# Antibody side chains at the surface of TsaE

The target was the tRNA threonylcarbamoyladenosine biosynthesis protein TsaE from the Parcubacteria group.

Target sequence: MKKVSKNKTETSKIAKIFIDRHLKQIKNRKEAVVVGLLGDLGVGKTTFTQAVAKHLGVSNRVSSPTFVVIKKYPIKFKGYKFFFHIDAYRLKNEKEILVLGWNEIITQPEHIIFIEWPENVKKVIPKSSKLIHISHIENKHRGFEFK

Starting antibody Fv, numbered sequentially along each chain: VH: EVKLEESGGGLVQPGGSMKLSCAASGFTFSRYFMDWVRQSPEKGLEWVAEIDNKGKSYAIHYAESVKGRFTVSRDDSKSSVYLQMNSLRAEDTGIYYCSGIRFDYWGQGTLVTVSA VL: QVVLTQSPGIMSASPGEKVTITCSASSSVLLMYWFQQKPGTSPKLWIYSSSNLESGVPARFRGSGSGTSYSLTISRMEAEDAATYYCQQLNQFPLTFGGGTKLEIK

The two are predicted to dock like this:
């Protein structure tokens, strides 16, 4: 499925529709919800994540977790208790995120995880994960491809 | 093959200026942050500066010992990172390395000697 | 800033001997990195994320630790292991290295 956004307001609407639809389609809550964000430099991965986080009820400002690879935010949304924003940009491979406690995080069905640069830790991204490819298109518009 | 090659080192008087260059090849330079690290017998390895990629707004950080005197920059079209060093002091003497791909790769280093 | 203190500063070991090098951080860090450097060469990444060996590093090396206390261990010293070893943290700026441990063969 592909969507185009002309501005930040349209991106926020796309983010809300995506996460509501994705959470509705989950029938068995055995593990965390994992969403990976792919795309070119400066394409708006953090902006999309901020829109999702706001919709889920995160009260603190969401920022890219540069040196703190993993940021954890309490939420109260449809039985979910924590939203995790992970940026794997500085990680060499999946072995590093495993040392940081990835397996403990993904086994909790109350967790929603958004991960930037999932390609750096590809081997530990669950097969059930949704991948969102965000791209630049003409006139500062954004393309979203949901896989 | 990843290659990093520093150049521009040499002898300089205290208070002088010097610009180092690092030419990179064998990887997508524009995706990664780049670092300068120096080495002396007295202090061992000392991180000097980092410049991030475009997606991080080219964020720059310096060691306290060089703030206000050194300027790091990059040119993604030339796959190069630079270190402009001003108001040089004897304590800045050392081998200067550039490092890339999260410190996975280091150049051979270029020697900077600050002496009267 | 996070100060990394390595111990010992210099040591000698006989072939076959167990070697342990420590790195103490002034505040908690998430991951520790280790570099090997031989005279006249650039540092080489040796152990990443505290416990993972870089490609080509012999299995006799081990990294361990968490929080403020980390170590590099060689189960049986070989002559080729003589080098200077540095720990590094990437947890926060300024990025910092330990002072180094020079390991010599007896």
């Amino acid at each position: 499925m592909k969507k185009v956004s002309k501005n930040k307001t349209e991106t926020s609407k796309i983010a809300k529709i995506f996460i509501d639809r994705h959470l509705k389609q989950i029938k068995n809550r055995k593990e965390a919800v994992v969403v990976g964000l792919l795309g070119d430099l400066g394409v708006g991965k953090t902006t999309f994540t901020q829109a999702v986080a706001k919709h889920l009820g995160v009260s603190n400002r969401v920022s890219s977790p540069t040196f703190v690879v993993i940021k954890k935010y309490p939420i109260k949304f449809k039985g979910y208790k924590f939203f995790f924003h992970i940026d794997a940009y500085r990680l060499k491979n999946e072995k590093e995120i495993l040392v940081l406690g990835w397996n403990e995080i993904i086994t909790q069905p109350e967790h929603i995880i958004f991960i930037e640069w999932p390609e750096n830790v590809k081997k530990v991204i669950p097969k059930s994960s949704k991948l969102i490819h965000i791209s630049h298109i003409e006139n500062k518009h954004r393309g979203f491809e949901f896989k | 093959e990843v290659k990093l090659e520093e150049s521009g080192g040499g002898l300089v008087q205290p208070g002088g200026s010097m610009k180092l260059s690092c030419a990179a090849s064998g990887f997508t330079f524009s995706r990664y942050f780049m670092d300068w690290v120096r080495q002396s017998p007295e202090k061992g390895l000392e991180w000097v500066a980092e410049i991030d990629n475009k997606g991080k707004s080219y964020a720059i950080h310096y060691a306290e010992s060089v703030k206000g005197r050194f300027t790091v920059s990059r040119d993604d079209s030339k796959s190069s990172v630079y270190l402009q060093m001003n108001s040089l002091r004897a304590e800045d003497t050392g081998i200067y390395y550039c490092s890339g791909i999260r410190f996975d790769y280091w150049g051979q280093g270029t020697l900077v000697t600050v002496s009267a | 800033q996070v100060v990394l203190t390595q111990s010992p500063g210099i040591m000698s070991a006989s072939p076959g001997e167990k070697v342990t090098i420590t790195c103490s951080a002034s505040s908690s860090v998430l991951l520790m990195y280790w570099f090997q450097q031989k005279p006249g060469t650039s540092p080489k990444l040796w152990i990443y994320s505290s416990s993972n060996l870089e490609s080509g590093v012999p299995a006799r090396f081990r990294g361990s630790g968490s929080g403020t206390s980390y170590s590099l261990t060689i189960s049986r010293m070989e002559a080729e292991d003589a080098a200077t070893y540095y720990c590094q943290q990437l947890n926060q700026f300024p990025l910092t290295f330990g002072g180094g441990t020079k390991l010599e063969i007896k």

All structures and binding effects described here came from computation, not experiment.

## Candidate 1

Leucine went in place of both heavy Arg102, which lay against target Arg90, Leu91 and Lys92, and light Tyr48, which touched target Lys92, Asn93 and Glu96 and hydrogen-bonded to Asn93. Predicted affinity was reduced, so the starting design remained the incumbent. Heavy Leu102 lost target Leu91, and light Leu48 kept only Lys92. Shorter reach and the missing hydroxyl probably mattered, though either swap could have been responsible.

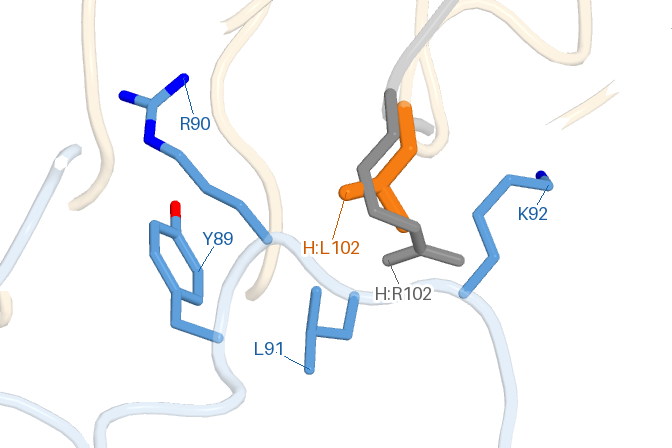
Leucine in place of heavy Arg102 near target Tyr89, Arg90, Leu91 and Lys92, with the old side chain gray, the new orange and the target blue. These views use one predicted model apiece and draw its polar contacts as dashes; the description keeps to bonds found in a majority of the models.

## Candidate 2

Phenylalanine went in place of heavy Asn53, which touched and hydrogen-bonded to target Tyr89, and lysine in place of light Leu90, which grazed target Phe67. With these in the binder, computed affinity rose, and both were carried forward. Heavy Phe53 met target Tyr89 and Trp117, while light Lys90 made no lasting contact. Covering two aromatic rings plausibly helped, but neither swap was tested alone.

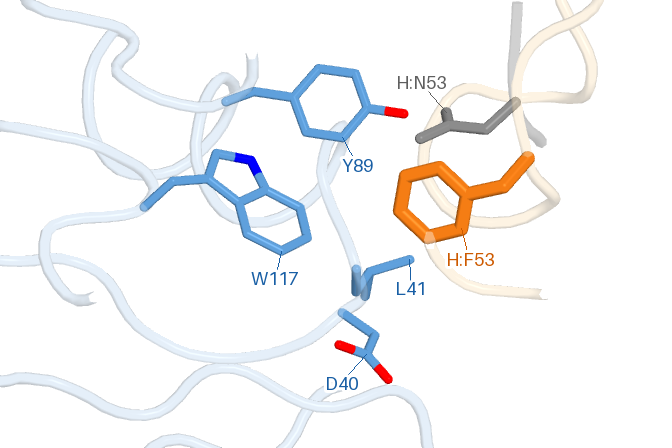
Phenylalanine in place of heavy Asn53 near target Asp40, Leu41, Tyr89 and Trp117.

## Candidate 3

Tyrosine went in place of heavy Phe33, which rested on target Tyr89 and Arg90 and made a backbone hydrogen bond to Tyr89. The variant roughly kept its predicted affinity and was not adopted. The contacts were unchanged, suggesting that the ring did the work and the hydroxyl added little.

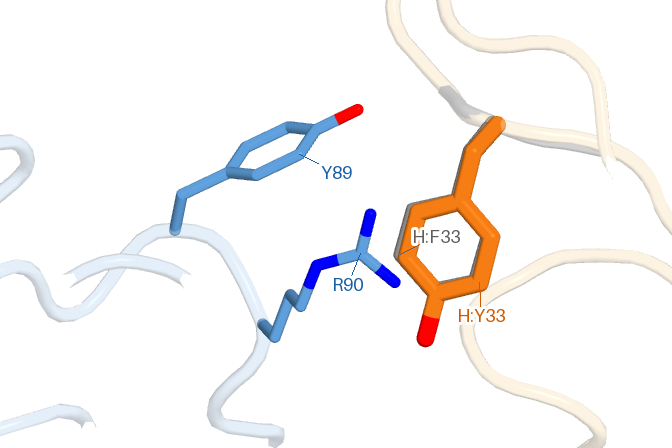
Tyrosine in place of heavy Phe33 beside target Tyr89 and Arg90.

## Candidate 4

Tryptophan went in place of heavy Asp104, which formed a salt bridge with target Lys92. The swap seemed to hurt modelled binding badly, and the incumbent stayed. No reliable bound arrangement emerged. Losing the charge pair or crowding the CDR-H3 loop could have been the cause.

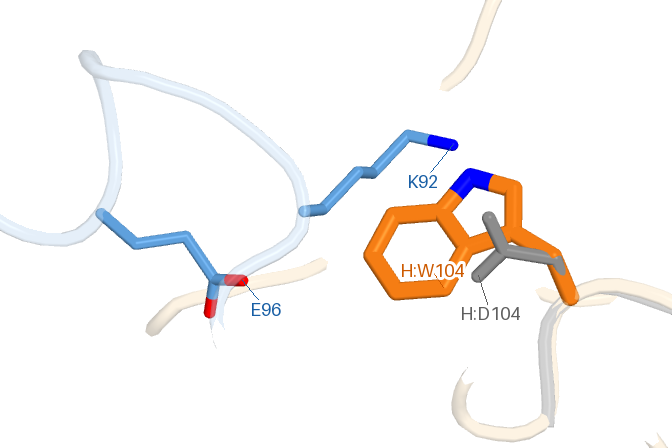
Tryptophan in place of heavy Asp104, overlaid on the incumbent's pose near target Lys92 and Glu96.

## Candidate 5

Arginine went in place of heavy Ser57, which only brushed target Val43. By the model's account, this likely had little effect on binding, and serine stayed. The arginine leaned on target Val43 but approached target Arg142, so repulsion may have cancelled the added contact.

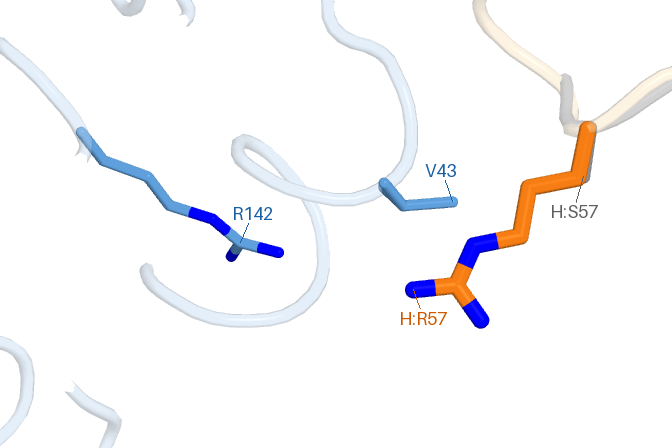
Arginine in place of heavy Ser57 near target Val43 and Arg142.

## Candidate 6

Proline went in place of light Phe93, which touched target Phe67. Predicted target engagement improved, making this the incumbent. Proline kept that contact, heavy His61 and the light Asn91 side chain also engaged target Phe67, and light Leu30 reached target Val69. A compact, rigid residue may have let its neighbours settle closer.

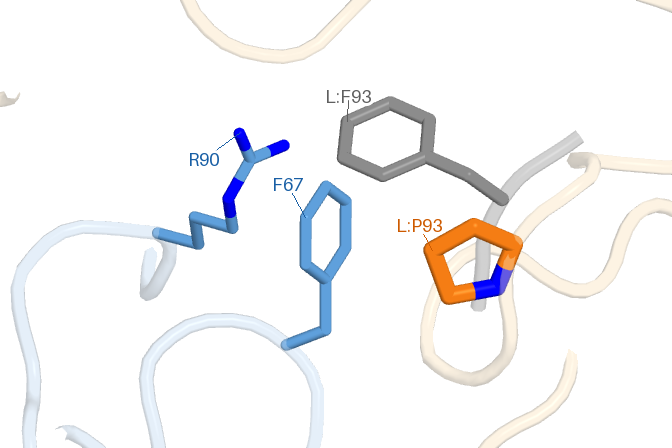
Proline in place of light Phe93 near target Phe67 and Arg90.

## Candidate 7

Isoleucine went in place of heavy Phe53, which sat on target Tyr89 and Trp117, and phenylalanine in place of light Asn91, which hydrogen-bonded to the backbone of target Phe67. Computed affinity improved, and both swaps were kept. Heavy Ile53 held the same partners, while light Phe91 spread across target Phe67, Val69, Arg90 and Leu91. Heavy Arg31 also regained target Trp117 and Glu119. Broader nonpolar packing was a plausible cause, though the credit could not be divided.

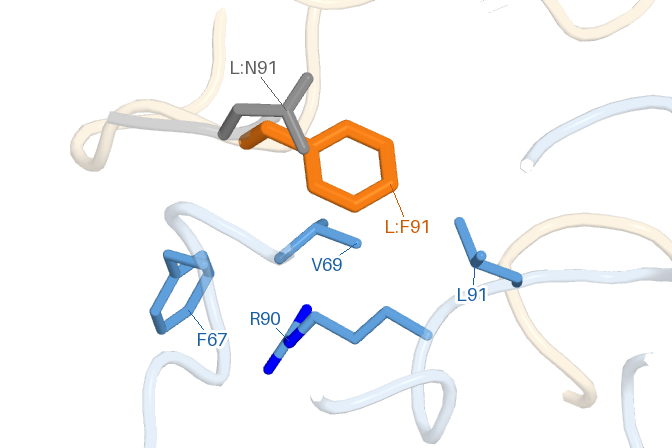
Phenylalanine in place of light Asn91 among target Phe67, Val69, Arg90 and Leu91.

## Candidate 8

Histidine went in place of heavy Lys56, which hydrogen-bonded to target Ser64 and Thr66, paired with Asp87 and lay against Tyr89. With this swap, predicted affinity fell sharply, and lysine stayed. Only the target Tyr89 contact survived. Histidine, shorter and mostly neutral, presumably could not serve this polar cluster.

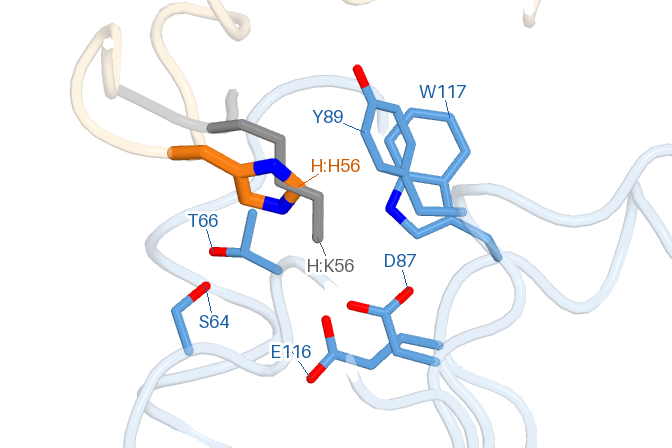
Histidine in place of heavy Lys56 near target Ser64, Thr66, Asp87 and Tyr89.

## Candidate 9

Alanine went in place of heavy Arg31, which formed salt bridges with target Asp40 and Glu119 and rested on Trp117. The variant lost computed affinity and was dropped. Alanine merely grazed target Tyr89, apparently lacking the length and charge that this acidic patch rewarded.

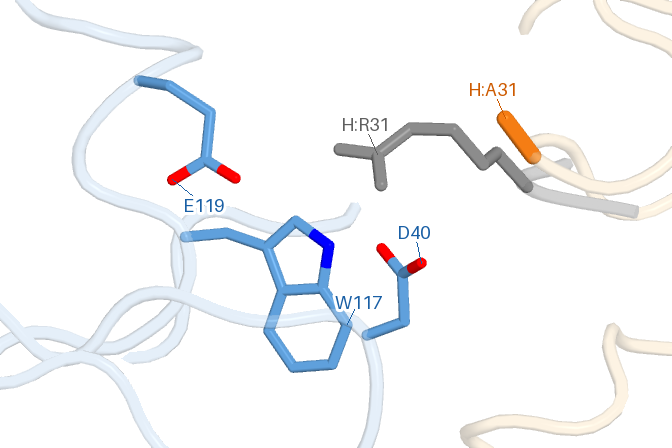
Alanine in place of heavy Arg31 near target Asp40, Trp117 and Glu119.

## Candidate 10

Glutamate went in place of heavy Phe33, the ring on target Tyr89 and Arg90, and tryptophan in place of heavy Glu50, which paired with that arginine. Together they seemed to hurt predicted binding greatly, and neither was kept. Heavy Glu33 took over the salt bridge and heavy Trp50 touched target Phe67, but position 33 lost its packing and backbone hydrogen bond. Relocating the charge apparently could not make up for the ring, though the tryptophan may also have contributed.

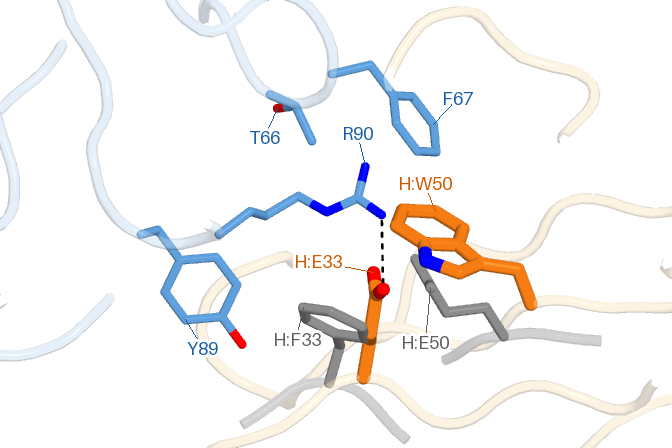
Glutamate in place of heavy Phe33 and tryptophan in place of heavy Glu50 near target Thr66, Phe67, Tyr89 and Arg90.

## Candidate 11

Glutamate went in place of heavy Asp52, which engaged target Tyr89 and paired with Arg90. Tryptophan went in place of light Tyr48, which lay along target Lys92, Asn93, Lys95 and Glu96. The model indicated that the pair likely diminished binding severely, so the incumbent stood. Heavy Glu52 kept only a hydrogen bond to target Tyr89, and light Trp48 kept its packing but lost the hydrogen bond to target Asn93. Either similar-looking replacement may have spoiled a precise polar geometry.

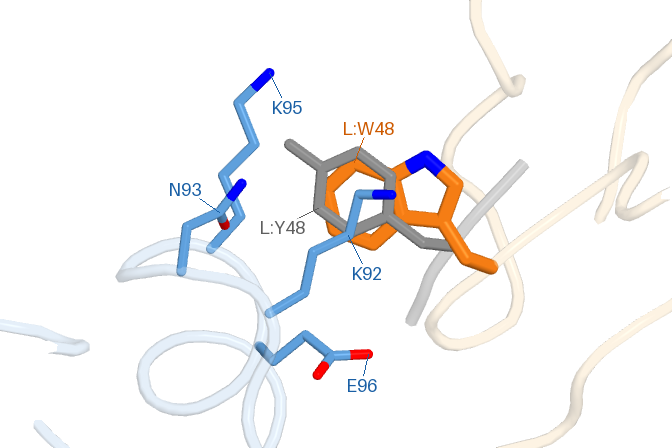
Tryptophan in place of light Tyr48 along target Lys92, Asn93, Lys95 and Glu96.

## Candidate 12

Leucine went in place of heavy Phe33, which covered target Tyr89 and Arg90, and alanine in place of heavy Asp104, the partner of target Lys92. Modelled engagement was far below the incumbent's, and both were discarded. The complex could not be placed reliably, leaving no contacts to interpret. This echoed the earlier removal of the aspartate, although the lost ring might also have mattered.

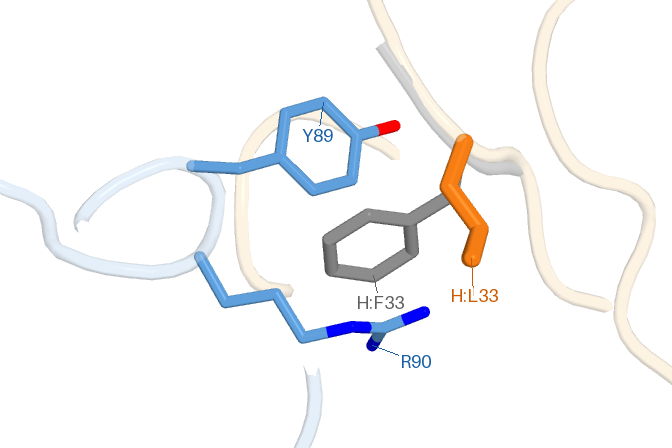
Leucine in place of heavy Phe33, overlaid on the incumbent's pose near target Tyr89 and Arg90.

## Candidate 13

Arginine went in place of heavy Lys56, at target Ser64, Thr66, Asp87 and Tyr89, and methionine in place of heavy Arg102, along target Arg90, Leu91 and Lys92. Predicted affinity was greatly reduced, and the incumbent remained. Heavy Arg56 kept the salt bridge to target Asp87 but lost Ser64, while heavy Met102 touched only target Arg90. Shape may have counted alongside charge at position 56, but the two effects were not separated.

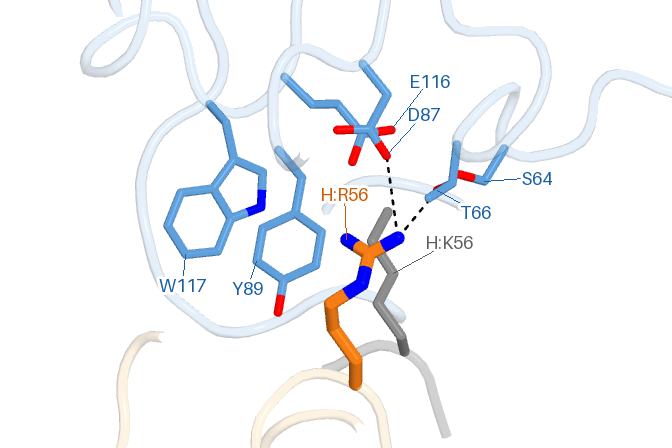
Arginine in place of heavy Lys56 near target Ser64, Thr66, Asp87 and Tyr89.

## Candidate 14

Asparagine went in place of light Leu31, which touched target Val99 and Leu100, and serine in place of light Tyr33, which hydrogen-bonded to target Glu96. With both installed, computed affinity fell steeply, and neither was retained. Light Asn31 only skimmed target Glu96, and light Ser33 had no stable partner. The pair probably left this target helix without both nonpolar cover and a hydrogen bond.

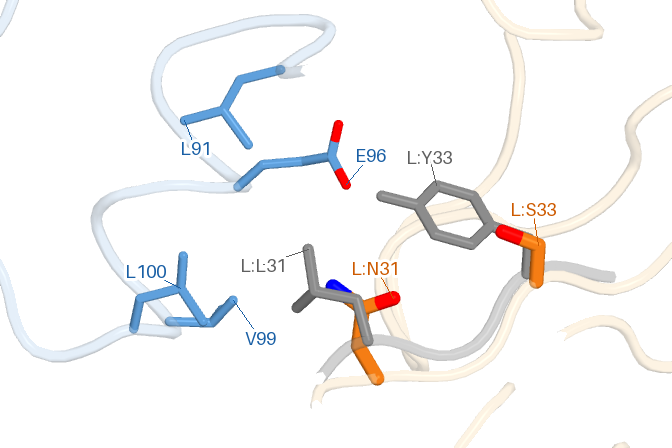
Asparagine in place of light Leu31 and serine in place of light Tyr33 near target Leu91, Glu96, Val99 and Leu100.

## Candidate 15

Tyrosine went in place of heavy Ile53, which nestled against target Tyr89 and Trp117. The variant lost much predicted affinity, and isoleucine stayed. Tyrosine kept both partners and added a hydrogen bond to the backbone of target Asp40, while heavy Lys56 and light Tyr48 each lost some packing. These contacts did not readily explain so large a drop. Since phenylalanine had been accommodated earlier, the hydroxyl may have been awkward to fit.

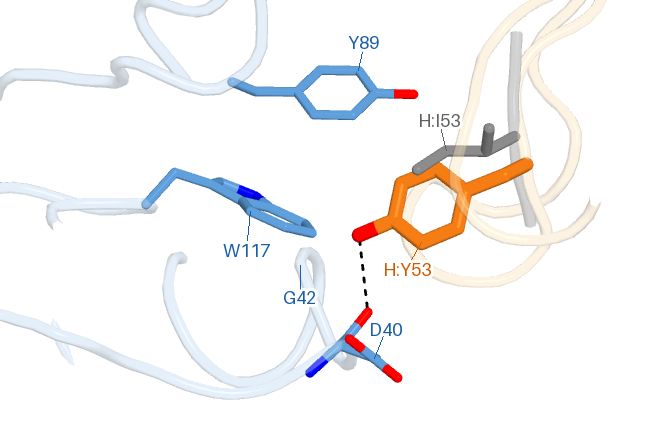
Tyrosine in place of heavy Ile53 near target Asp40, Gly42, Tyr89 and Trp117.

## What the predictions favored

Candidate 7 was the best overall, with far stronger predicted binding than the start. It carried heavy Ile53 and light Lys90, Phe91 and Pro93.

Final sequence: VH: EVKLEESGGGLVQPGGSMKLSCAASGFTFSRYFMDWVRQSPEKGLEWVAEIDIKGKSYAIHYAESVKGRFTVSRDDSKSSVYLQMNSLRAEDTGIYYCSGIRFDYWGQGTLVTVSA VL: QVVLTQSPGIMSASPGEKVTITCSASSSVLLMYWFQQKPGTSPKLWIYSSSNLESGVPARFRGSGSGTSYSLTISRMEAEDAATYYCQQKFQPPLTFGGGTKLEIK

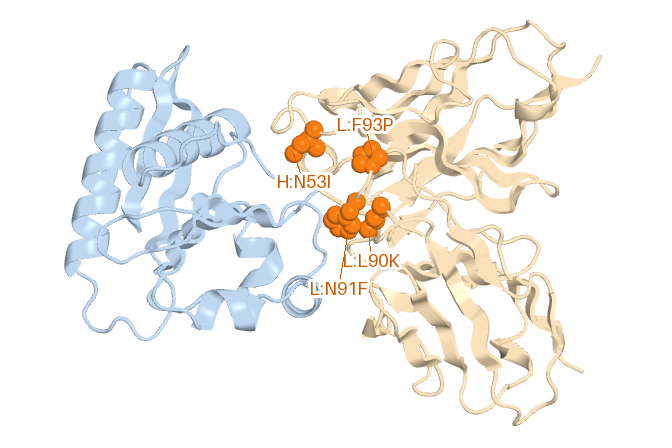
The final complex, with the target pale blue, the binder pale orange and side chains differing from the start as orange spheres.

The predictions favored nonpolar cover for the target's aromatic residues: a ring at heavy 33 against Tyr89 and Arg90, isoleucine or phenylalanine at heavy 53 against Tyr89 and Trp117, and light Phe91 and Pro93 around Phe67.

Around that core, they favored closely matched charges. Heavy Arg31 met target Asp40 and Glu119, heavy Lys56 met target Asp87 and nearby hydroxyls, heavy Glu50 and Asp52 met target Arg90, and heavy Asp104 met target Lys92. Long heavy Arg102 spanned target Arg90 to Lys92. Farther along, light Tyr48 and Tyr33 hydrogen-bonded to target Asn93 and Glu96, respectively, and light Leu31 covered target Val99 and Leu100.

Single swaps argued against removing heavy Arg31, Lys56 or Asp104, and against tyrosine at heavy 53. Paired swaps warned, less conclusively, against losing the ring at heavy 33 or the light-chain tyrosines, and against assuming that a residue of the same charge would fit equally well.